Designing a minibinder against an AraC family ligand binding domain

The target is an AraC family ligand binding domain-containing protein from Achromobacter.

Target sequence: MTRSDDPASPLIAPGLAAAGGGPRLLAVRRQDKAVRQTALHRHARGQLFGAYQGLLTVQAGDRQWVAPAAHALWVPPDCPHGLRSHGPYAGYSVYLSAAACAGLPDAPCALQASALLLAAVERAAGWRDEAWDAARLRIVELIRDEIRTLPRAGDGLTLPRD

Starting binder: MSGEIKSVYIEVAGFTVFLLDDSERRYLVFITSKDGKRQTLFTVPKSVVKNMTAEEIEEYLKKKIAKRGFKFDSESDLYKIVKSLAEGVIKMR

This is the structural model for those sequences.
Amino acid sequence: MTRSDDPASPLIAPGLAAAGGGPRLLAVRRQDKAVRQTALHRHARGQLFGAYQGLLTVQAGDRQWVAPAAHALWVPPDCPHGLRSHGPYAGYSVYLSAAACAGLPDAPCALQASALLLAAVERAAGWRDEAWDAARLRIVELIRDEIRTLPRAGDGLTLPRD
Amino acid sequence: MSGEIKSVYIEVAGFTVFLLDDSERRYLVFITSKDGKRQTLFTVPKSVVKNMTAEEIEEYLKKKIAKRGFKFDSESDLYKIVKSLAEGVIKMR
């Protein structure tokens, strides 16, 4: 479920991830051993998510992937998606406002997450208030740049048609 | 089948192995080194393994892994992995 009980980001109010407005970026740590399962759904925010540990199987649009550590899934605004974790799971989700998704891919894709991206995500996941300043906006822009430009995962992580 | 075991997670000699009950028609196998630099993903059709013995499943898995060009550090690691996977398939089917 999208409610995988991650208390690491108290700024995520119920429904805020679904709303297109509000903060440009919300980042959440997913750091417990409970199975994360999210039924197929859609929302106004674009979303980047991945695993530090464990494995995700992901449906997005009409495609499916396996997302191991060091890979992330980008899902654009209003794109249907769902996921399930396997094994001990720790990971993250980043929700971008609809405005912050401008210029980002308009179809779901798997990315080879860089150390830079993951560090920026961890920085953003530590924000504990709504005080936006130039430094936070630079982190948002860095994350957006990475989503736009990181190499895509190879076909070997795409699930064959069943 | 559905609802019993959804996945099996195995750690062997620096590799992590997942066996997933993906659909009515297939299992998925994903094998990764801990640093993520060696990875392979393949399917196992349920119809192919339905009536196989554990030993036959082991041999089937060895051939699938070899076709992927995936290399382990030793044949002992490969043996442990395919044995564990075959046991998982038996439990899931």

All structures here are predicted, and every statement about binding is computed from them rather than measured.

What happens when the starting binder, our first parent, takes the replacements K6R/S23P/R25M? Predicted binding is weaker. In the parent, strand residue Ser23 hydrogen-bonds to the target's Asp162, and loop residue Arg25 lies against the same acid. Proline has no hydroxyl and methionine no charge, and both contacts vanish, which may explain the decline. Binder position 6 also loses its faint touch on the target's Arg84. The parent stays.

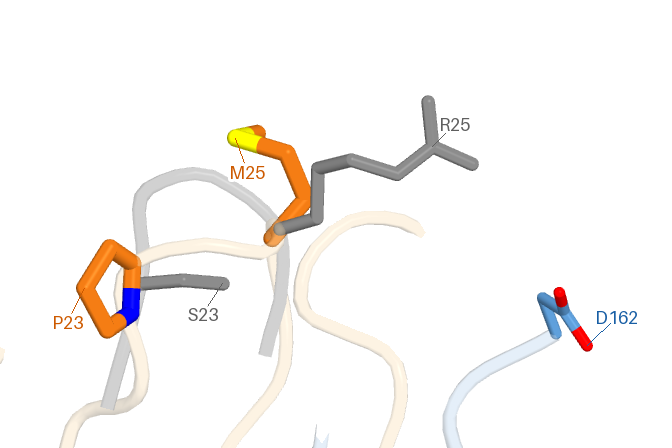
S23P and R25M near the target's Asp162, with old side chains gray, new ones orange and target residues blue. Dashes in these pictures mark polar contacts in a single prediction; the discussion ignores those that don't recur across predictions.

What does K34P do in a binder loop? Predicted binding is essentially unchanged. Neither lysine nor proline makes a lasting contact with the target, so the loop seems to accept a stiffer residue without gaining from it. The replacement is not kept.

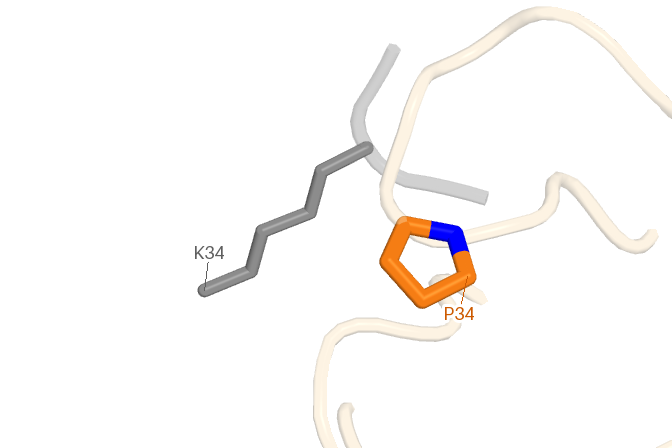
K34P, with the old binder laid onto the new pose and no target residue near enough to draw.

How does the binder fare with S7R/R25Y/R26F? Predicted binding is much weaker, and the mutant cannot be placed reliably on the target. The parent's Arg25 and Arg26 both touch the target's Asp162, and aromatic rings cannot offer that acid a positive charge. Meanwhile a long arginine replaces Ser7, which grazes the target's His86 from the binder's first strand. Lost charge or crowding could be responsible, and we keep the parent.

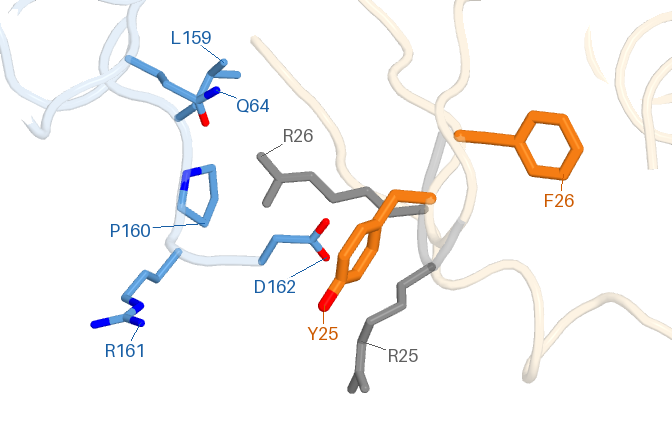
R26F and R25Y laid onto the parent's pose, by target residues Gln64 and Leu159 to Asp162.

And S7I/L20F/L41I, three replacements in the binder's strands? Predicted binding falls sharply, with no trustworthy complex to inspect. In the parent, Ser7 and Leu20 both lie by the target's His86, so enlarging both may crowd it. Binder Leu41 rests on the target's Val66, Gly156, Leu157 and Leu159, where isoleucine would be equally greasy but differently branched. All three are dropped.

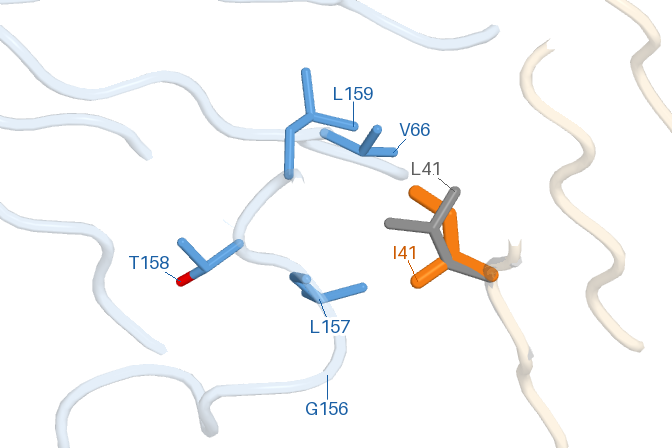
L41I laid onto the parent's pose, by target residues Val66 and Gly156 to Leu159.

What about S23D/R25Q/Q39E? Predicted binding is greatly reduced, and the docking becomes uncertain. This mutant puts an acid where binder Ser23 hydrogen-bonded to the target's Asp162 and removes the nearby positive charge of Arg25, so repulsion is plausible. It also charges binder position 39, which had brushed the target's Pro68, His71 and Leu157. The parent stands.

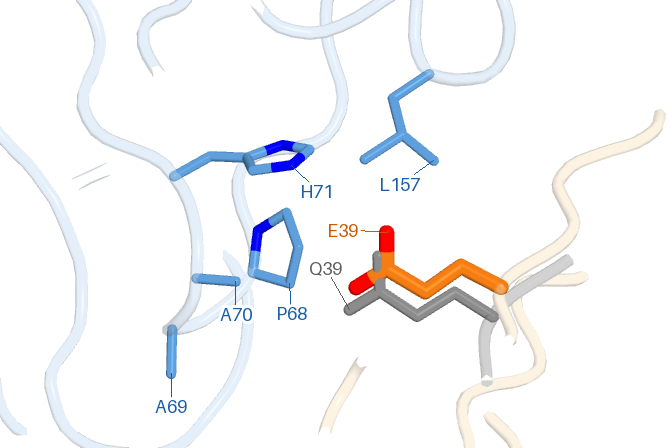
Q39E beside target residues Pro68 to His71 and Leu157.

Where does R25E/R26Y/K64V take us? To far weaker predicted binding, again without a dependable placement. Both binder arginines next to the target's Asp162 are gone, and one has become an acid that could repel it. The binder's Lys64 sits in a helix and has no regular target contact, so any effect there is probably indirect. Nothing carries forward.

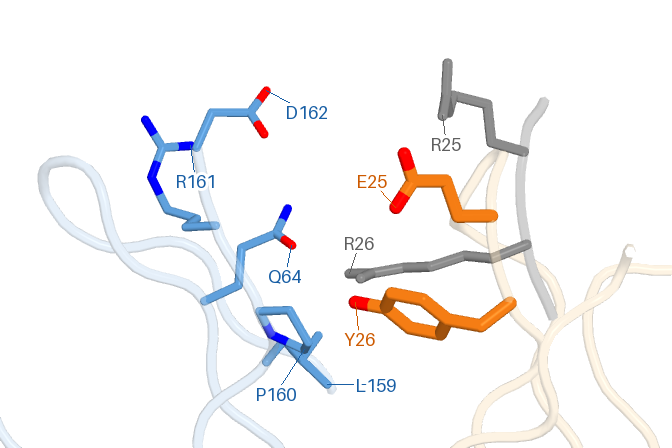
R26Y and R25E near target residues Gln64 and Leu159 to Asp162.

What would you expect from Y9R/R26Y/L41I? Predicted binding is much reduced, and no credible arrangement emerges. The parent's Tyr9 covers the target's Gly87 and Pro88, a loop surface that should suit a flat ring better than a flexible, charged chain. The mutant also gives up Arg26 and reshapes the hydrophobic contact at binder position 41. L41I has now appeared in two large declines, though never alone. The parent is retained.

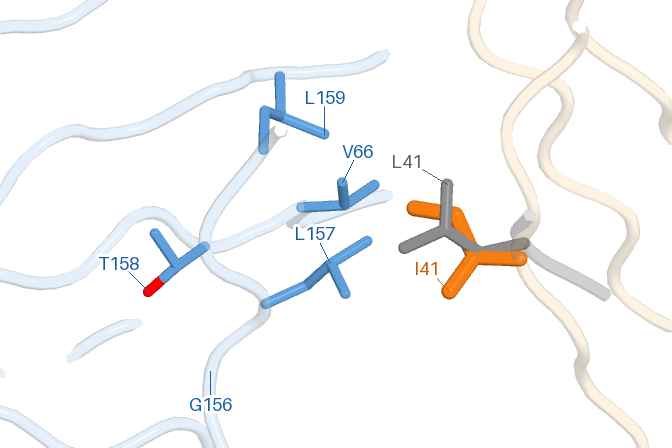
L41I among target residues Val66 and Gly156 to Leu159.

How does R25K/R26Y/L28W compare? Its predicted binding is weaker. On the binder's third strand, Trp28 keeps leucine's contact with the target's Leu159 and adds Pro160. But Lys25 and Tyr26 only graze the target's Asp162, and Arg26's hydrogen bond to the Pro160 backbone is gone. The wider hydrophobic contact apparently does not make up for the rest, and the mutant is set aside.

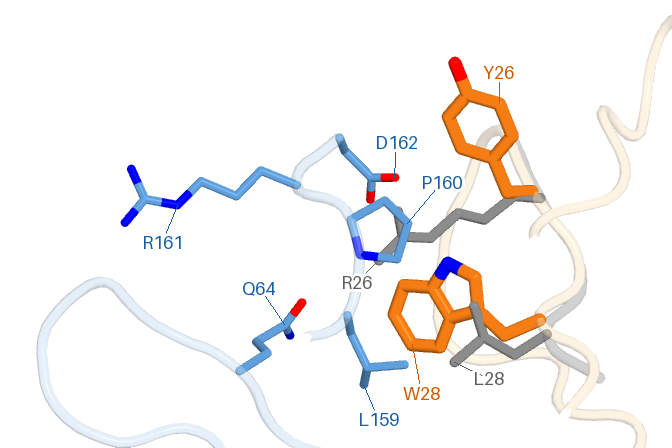
R26Y and L28W by target residues Gln64 and Leu159 to Asp162.

What follows from K6E/D22Y/F30Y? Predicted binding is stronger, and the binder shifts on the target. In the second strand, binder Asp22 had sat near the target's Asp162, like charge against like, whereas Tyr22 leans on hydrophobic Val66. In the third strand, Tyr30 still meets the target's Leu55 and Pro68, leaves Val66 and gains a hydrogen bond to the Ala69 backbone, something phenylalanine's ring cannot supply. Glu6 makes no lasting contact.

With the shift, binder Ile5 settles against the target's Thr57 and His86 and forms a backbone hydrogen bond to Arg84, while binder positions 26, 28 and 41 each give up a contact. Both tyrosines look helpful, though neither is tested alone. This mutant becomes the parent.

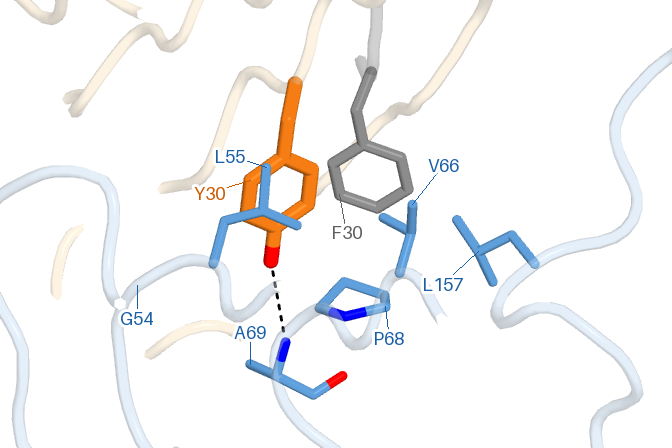
F30Y among target residues Gly54, Leu55, Val66, Pro68, Ala69 and Leu157.

What comes of T16I/Y22S/D35Q? Predicted binding is far weaker, and the binder moves again. Ser22 loses tyrosine's contact with the target's Val66, probably because it is too short to reach. Ile16 loses threonine's light touch on the target's Pro88, and loop position 35 merely trades a brush with the target's Gln53 for one with Ala70. Binder Ile5 also lets go of Arg84 and His86. We stay with the parent.

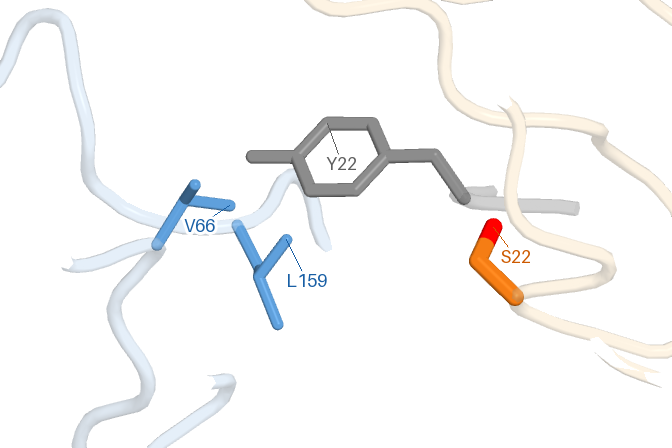
Y22S near the target's Val66 and Leu159.

What does R26Y do by itself? It leaves predicted binding about the same. In this parent, Arg26 simply rests against the target's Pro160, and tyrosine does likewise. Binder Glu24 gains a backbone hydrogen bond to the target's Asp162 and binder Leu28 regains Leu159, without a clear benefit. So this arginine is dispensable here, although the starting binder may have used it differently. The parent is unchanged.

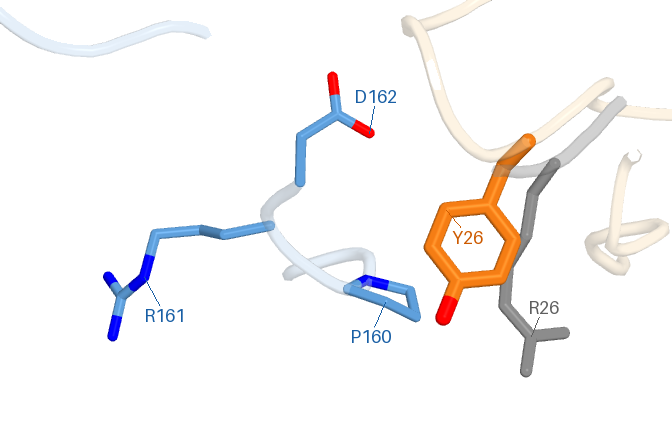
R26Y beside the target's Pro160, Arg161 and Asp162.

How about L20A/Y30F/K34Y? Predicted binding drops steeply, and the mutant's position is unresolved. The parent's Leu20 spans the target's Leu55 and His86, a space alanine would fill poorly. Phe30 lacks the hydroxyl that presumably bonds to the target's Ala69. Binder position 34, whose backbone hydrogen-bonds to the target's Gln53 in this parent, changes too, so we cannot apportion the loss. The mutant is discarded.

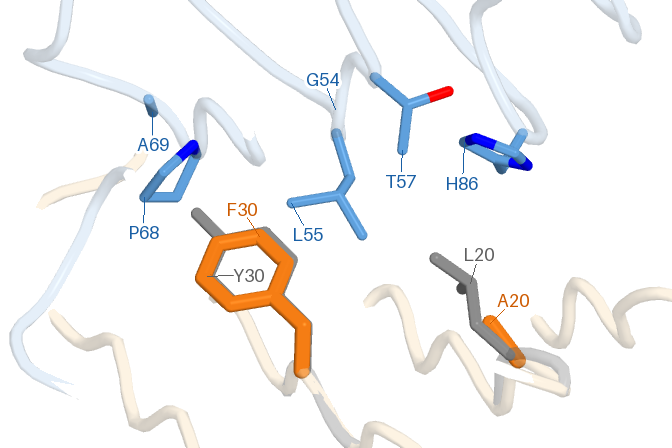
Y30F and L20A laid onto the parent's pose, by target residues Gly54, Leu55, Thr57, Pro68, Ala69 and His86.

What is the effect of T16M/R26Y/K34L? Predicted binding is improved. On the binder's second strand, Thr16 hardly reached the target's Pro88, while the longer, flexible Met16 lies against both Pro88 and Gln53. Leu34 preserves the backbone bond to Gln53, and Tyr26 stays on the target's Pro160. Binder Tyr22 also picks up the target's Leu159, though binder Phe18 loses Gly87. Since R26Y alone was neutral, methionine's reach is an attractive explanation, but it is not separated from K34L. All three pass into the new parent.

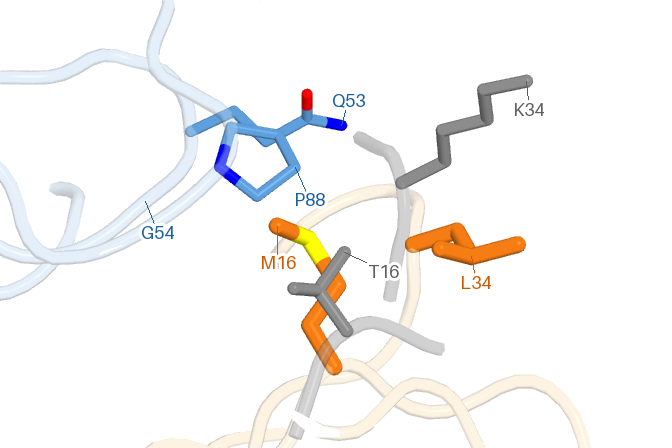
T16M and K34L near the target's Gln53, Gly54 and Pro88.

And if we make S2L/L20A/R25K? Predicted binding is much weaker. Ala20 still touches the target's His86 but no longer reaches Leu55, suggesting an underfilled interface. Lys25 stays against the target's Asp162 without the backbone hydrogen bond, and Leu2, near the binder's N-terminus, loses a faint contact with the target's Gln64. Binder Ile5, Tyr9 and Gln39 each shed a contact as well. The parent remains.

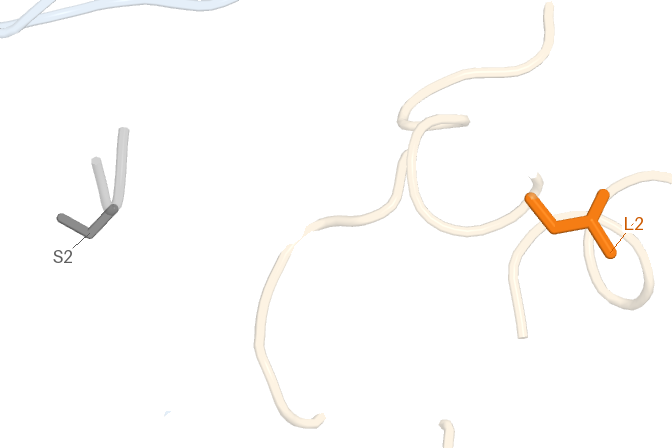
S2L, with the old binder laid onto the new pose and no target residue near enough to draw.

What does F18N/L20N/L34R bring? A large reduction in predicted binding, with no convincing complex. Phe18 and Leu20 stand side by side on the binder's second strand, together covering the target's Gly54, Leu55 and His86. Small, polar asparagines would probably leave that patch poorly buried. Arg34 also adds charge where the binder's backbone meets the target's Gln53. None is adopted.

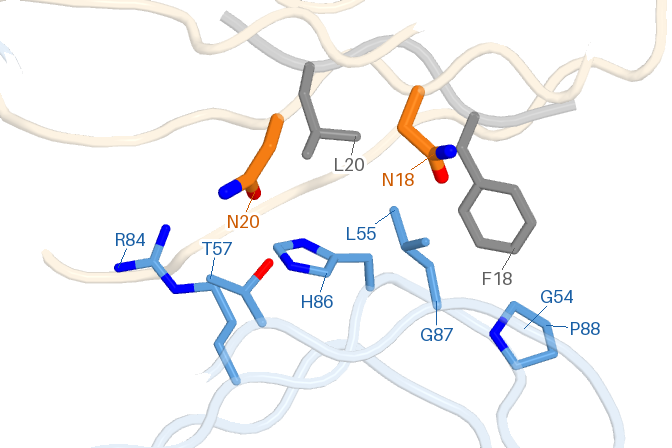
F18N and L20N by target residues Gly54, Leu55, Thr57, Arg84 and His86 to Pro88.

What does one methyl group do in G36A? Predicted binding is stronger, and here a single replacement takes the credit. Gly36, in a binder loop, had no lasting target contact, whereas Ala36 lightly touches the target's Tyr52 and Ala69. Binder Met1 gains the target's Gln64, while binder Gln39 and Thr43 each lose a contact. These small changes do not fully explain the gain, and alanine may also steady the loop. This mutant is the new parent.

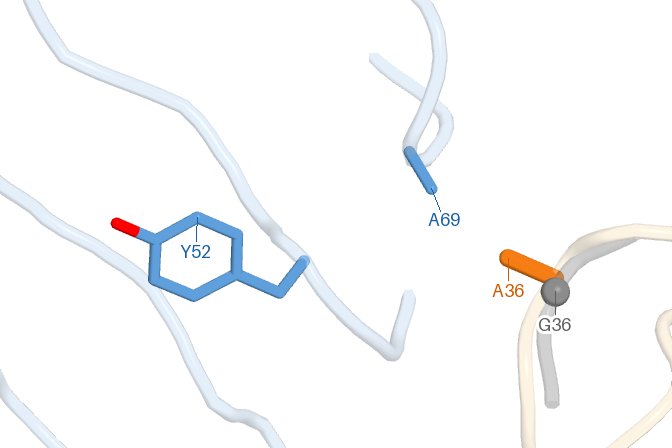
G36A beside the target's Tyr52 and Ala69.

What do we get from L20W/Y22P/L34Y? Predicted binding is greatly reduced. Bulky Trp20 touches the target's Thr57 and His86 but gives up Leu55. Pro22 loses the target's Val66, only skims Leu159 and Asp162, and may distort the binder's strand, since proline lacks a backbone amide hydrogen. Tyr34 keeps the backbone bond to the target's Gln53, but binder Met1 and Ile5 lose contacts. The parent is kept.

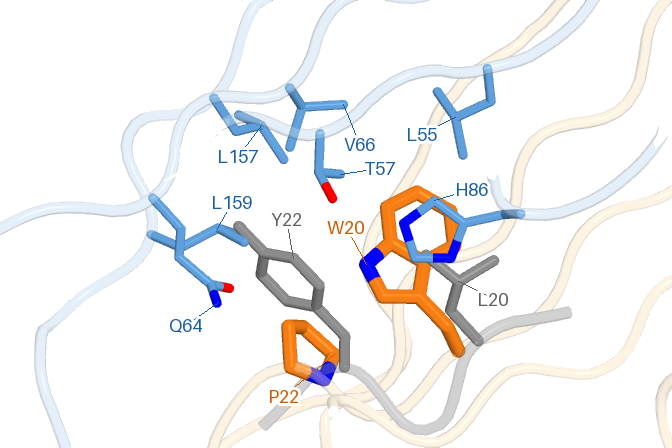
L20W and Y22P among target residues Leu55, Thr57, Gln64, Val66, His86, Leu157 and Leu159.

The best design overall therefore carries K6E/T16M/D22Y/R26Y/F30Y/K34L/G36A. Its predicted binding is far stronger than the starting binder's, and its interface is modelled with confidence.

Final binder: MSGEIESVYIEVAGFMVFLLDYSERYYLVYITSLDAKRQTLFTVPKSVVKNMTAEEIEEYLKKKIAKRGFKFDSESDLYKIVKSLAEGVIKMR

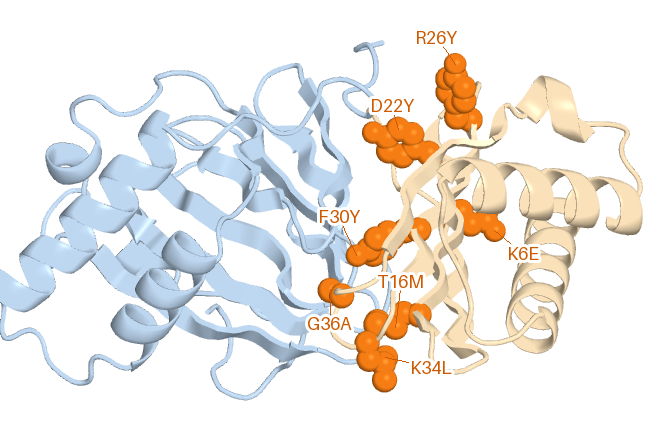
The whole final complex, with the target pale blue, the binder pale orange and side chains that differ from the start as orange spheres.

So what does this target want? The predictions favor a binder sheet presenting hydrophobic and aromatic side chains. Binder Phe18 and Leu20 cover the target's Leu55 and His86, with Ile5 and a small, hydrogen-bonding Ser7 also meeting His86. Binder Tyr9 and a long Met16 cover the target's Pro88. Binder Tyr22, Leu28 and Leu41 gather around the target's Val66, while Tyr30 combines a ring against Leu55 and Pro68 with a hydrogen bond to Ala69. Binder positions 5 and 34 make hydrogen bonds through their backbones, and alanine is preferred to glycine at 36.

The predictions argue against smaller, polar or aromatic substitutes for binder Leu20, serine or proline at 22, and binder acids near the target's Asp162. They also favor leaving Arg25 and Leu41 alone, since every mutant altering either has weaker predicted binding. These cautions all come from combined replacements, so they are less certain than the computed gain from alanine at 36.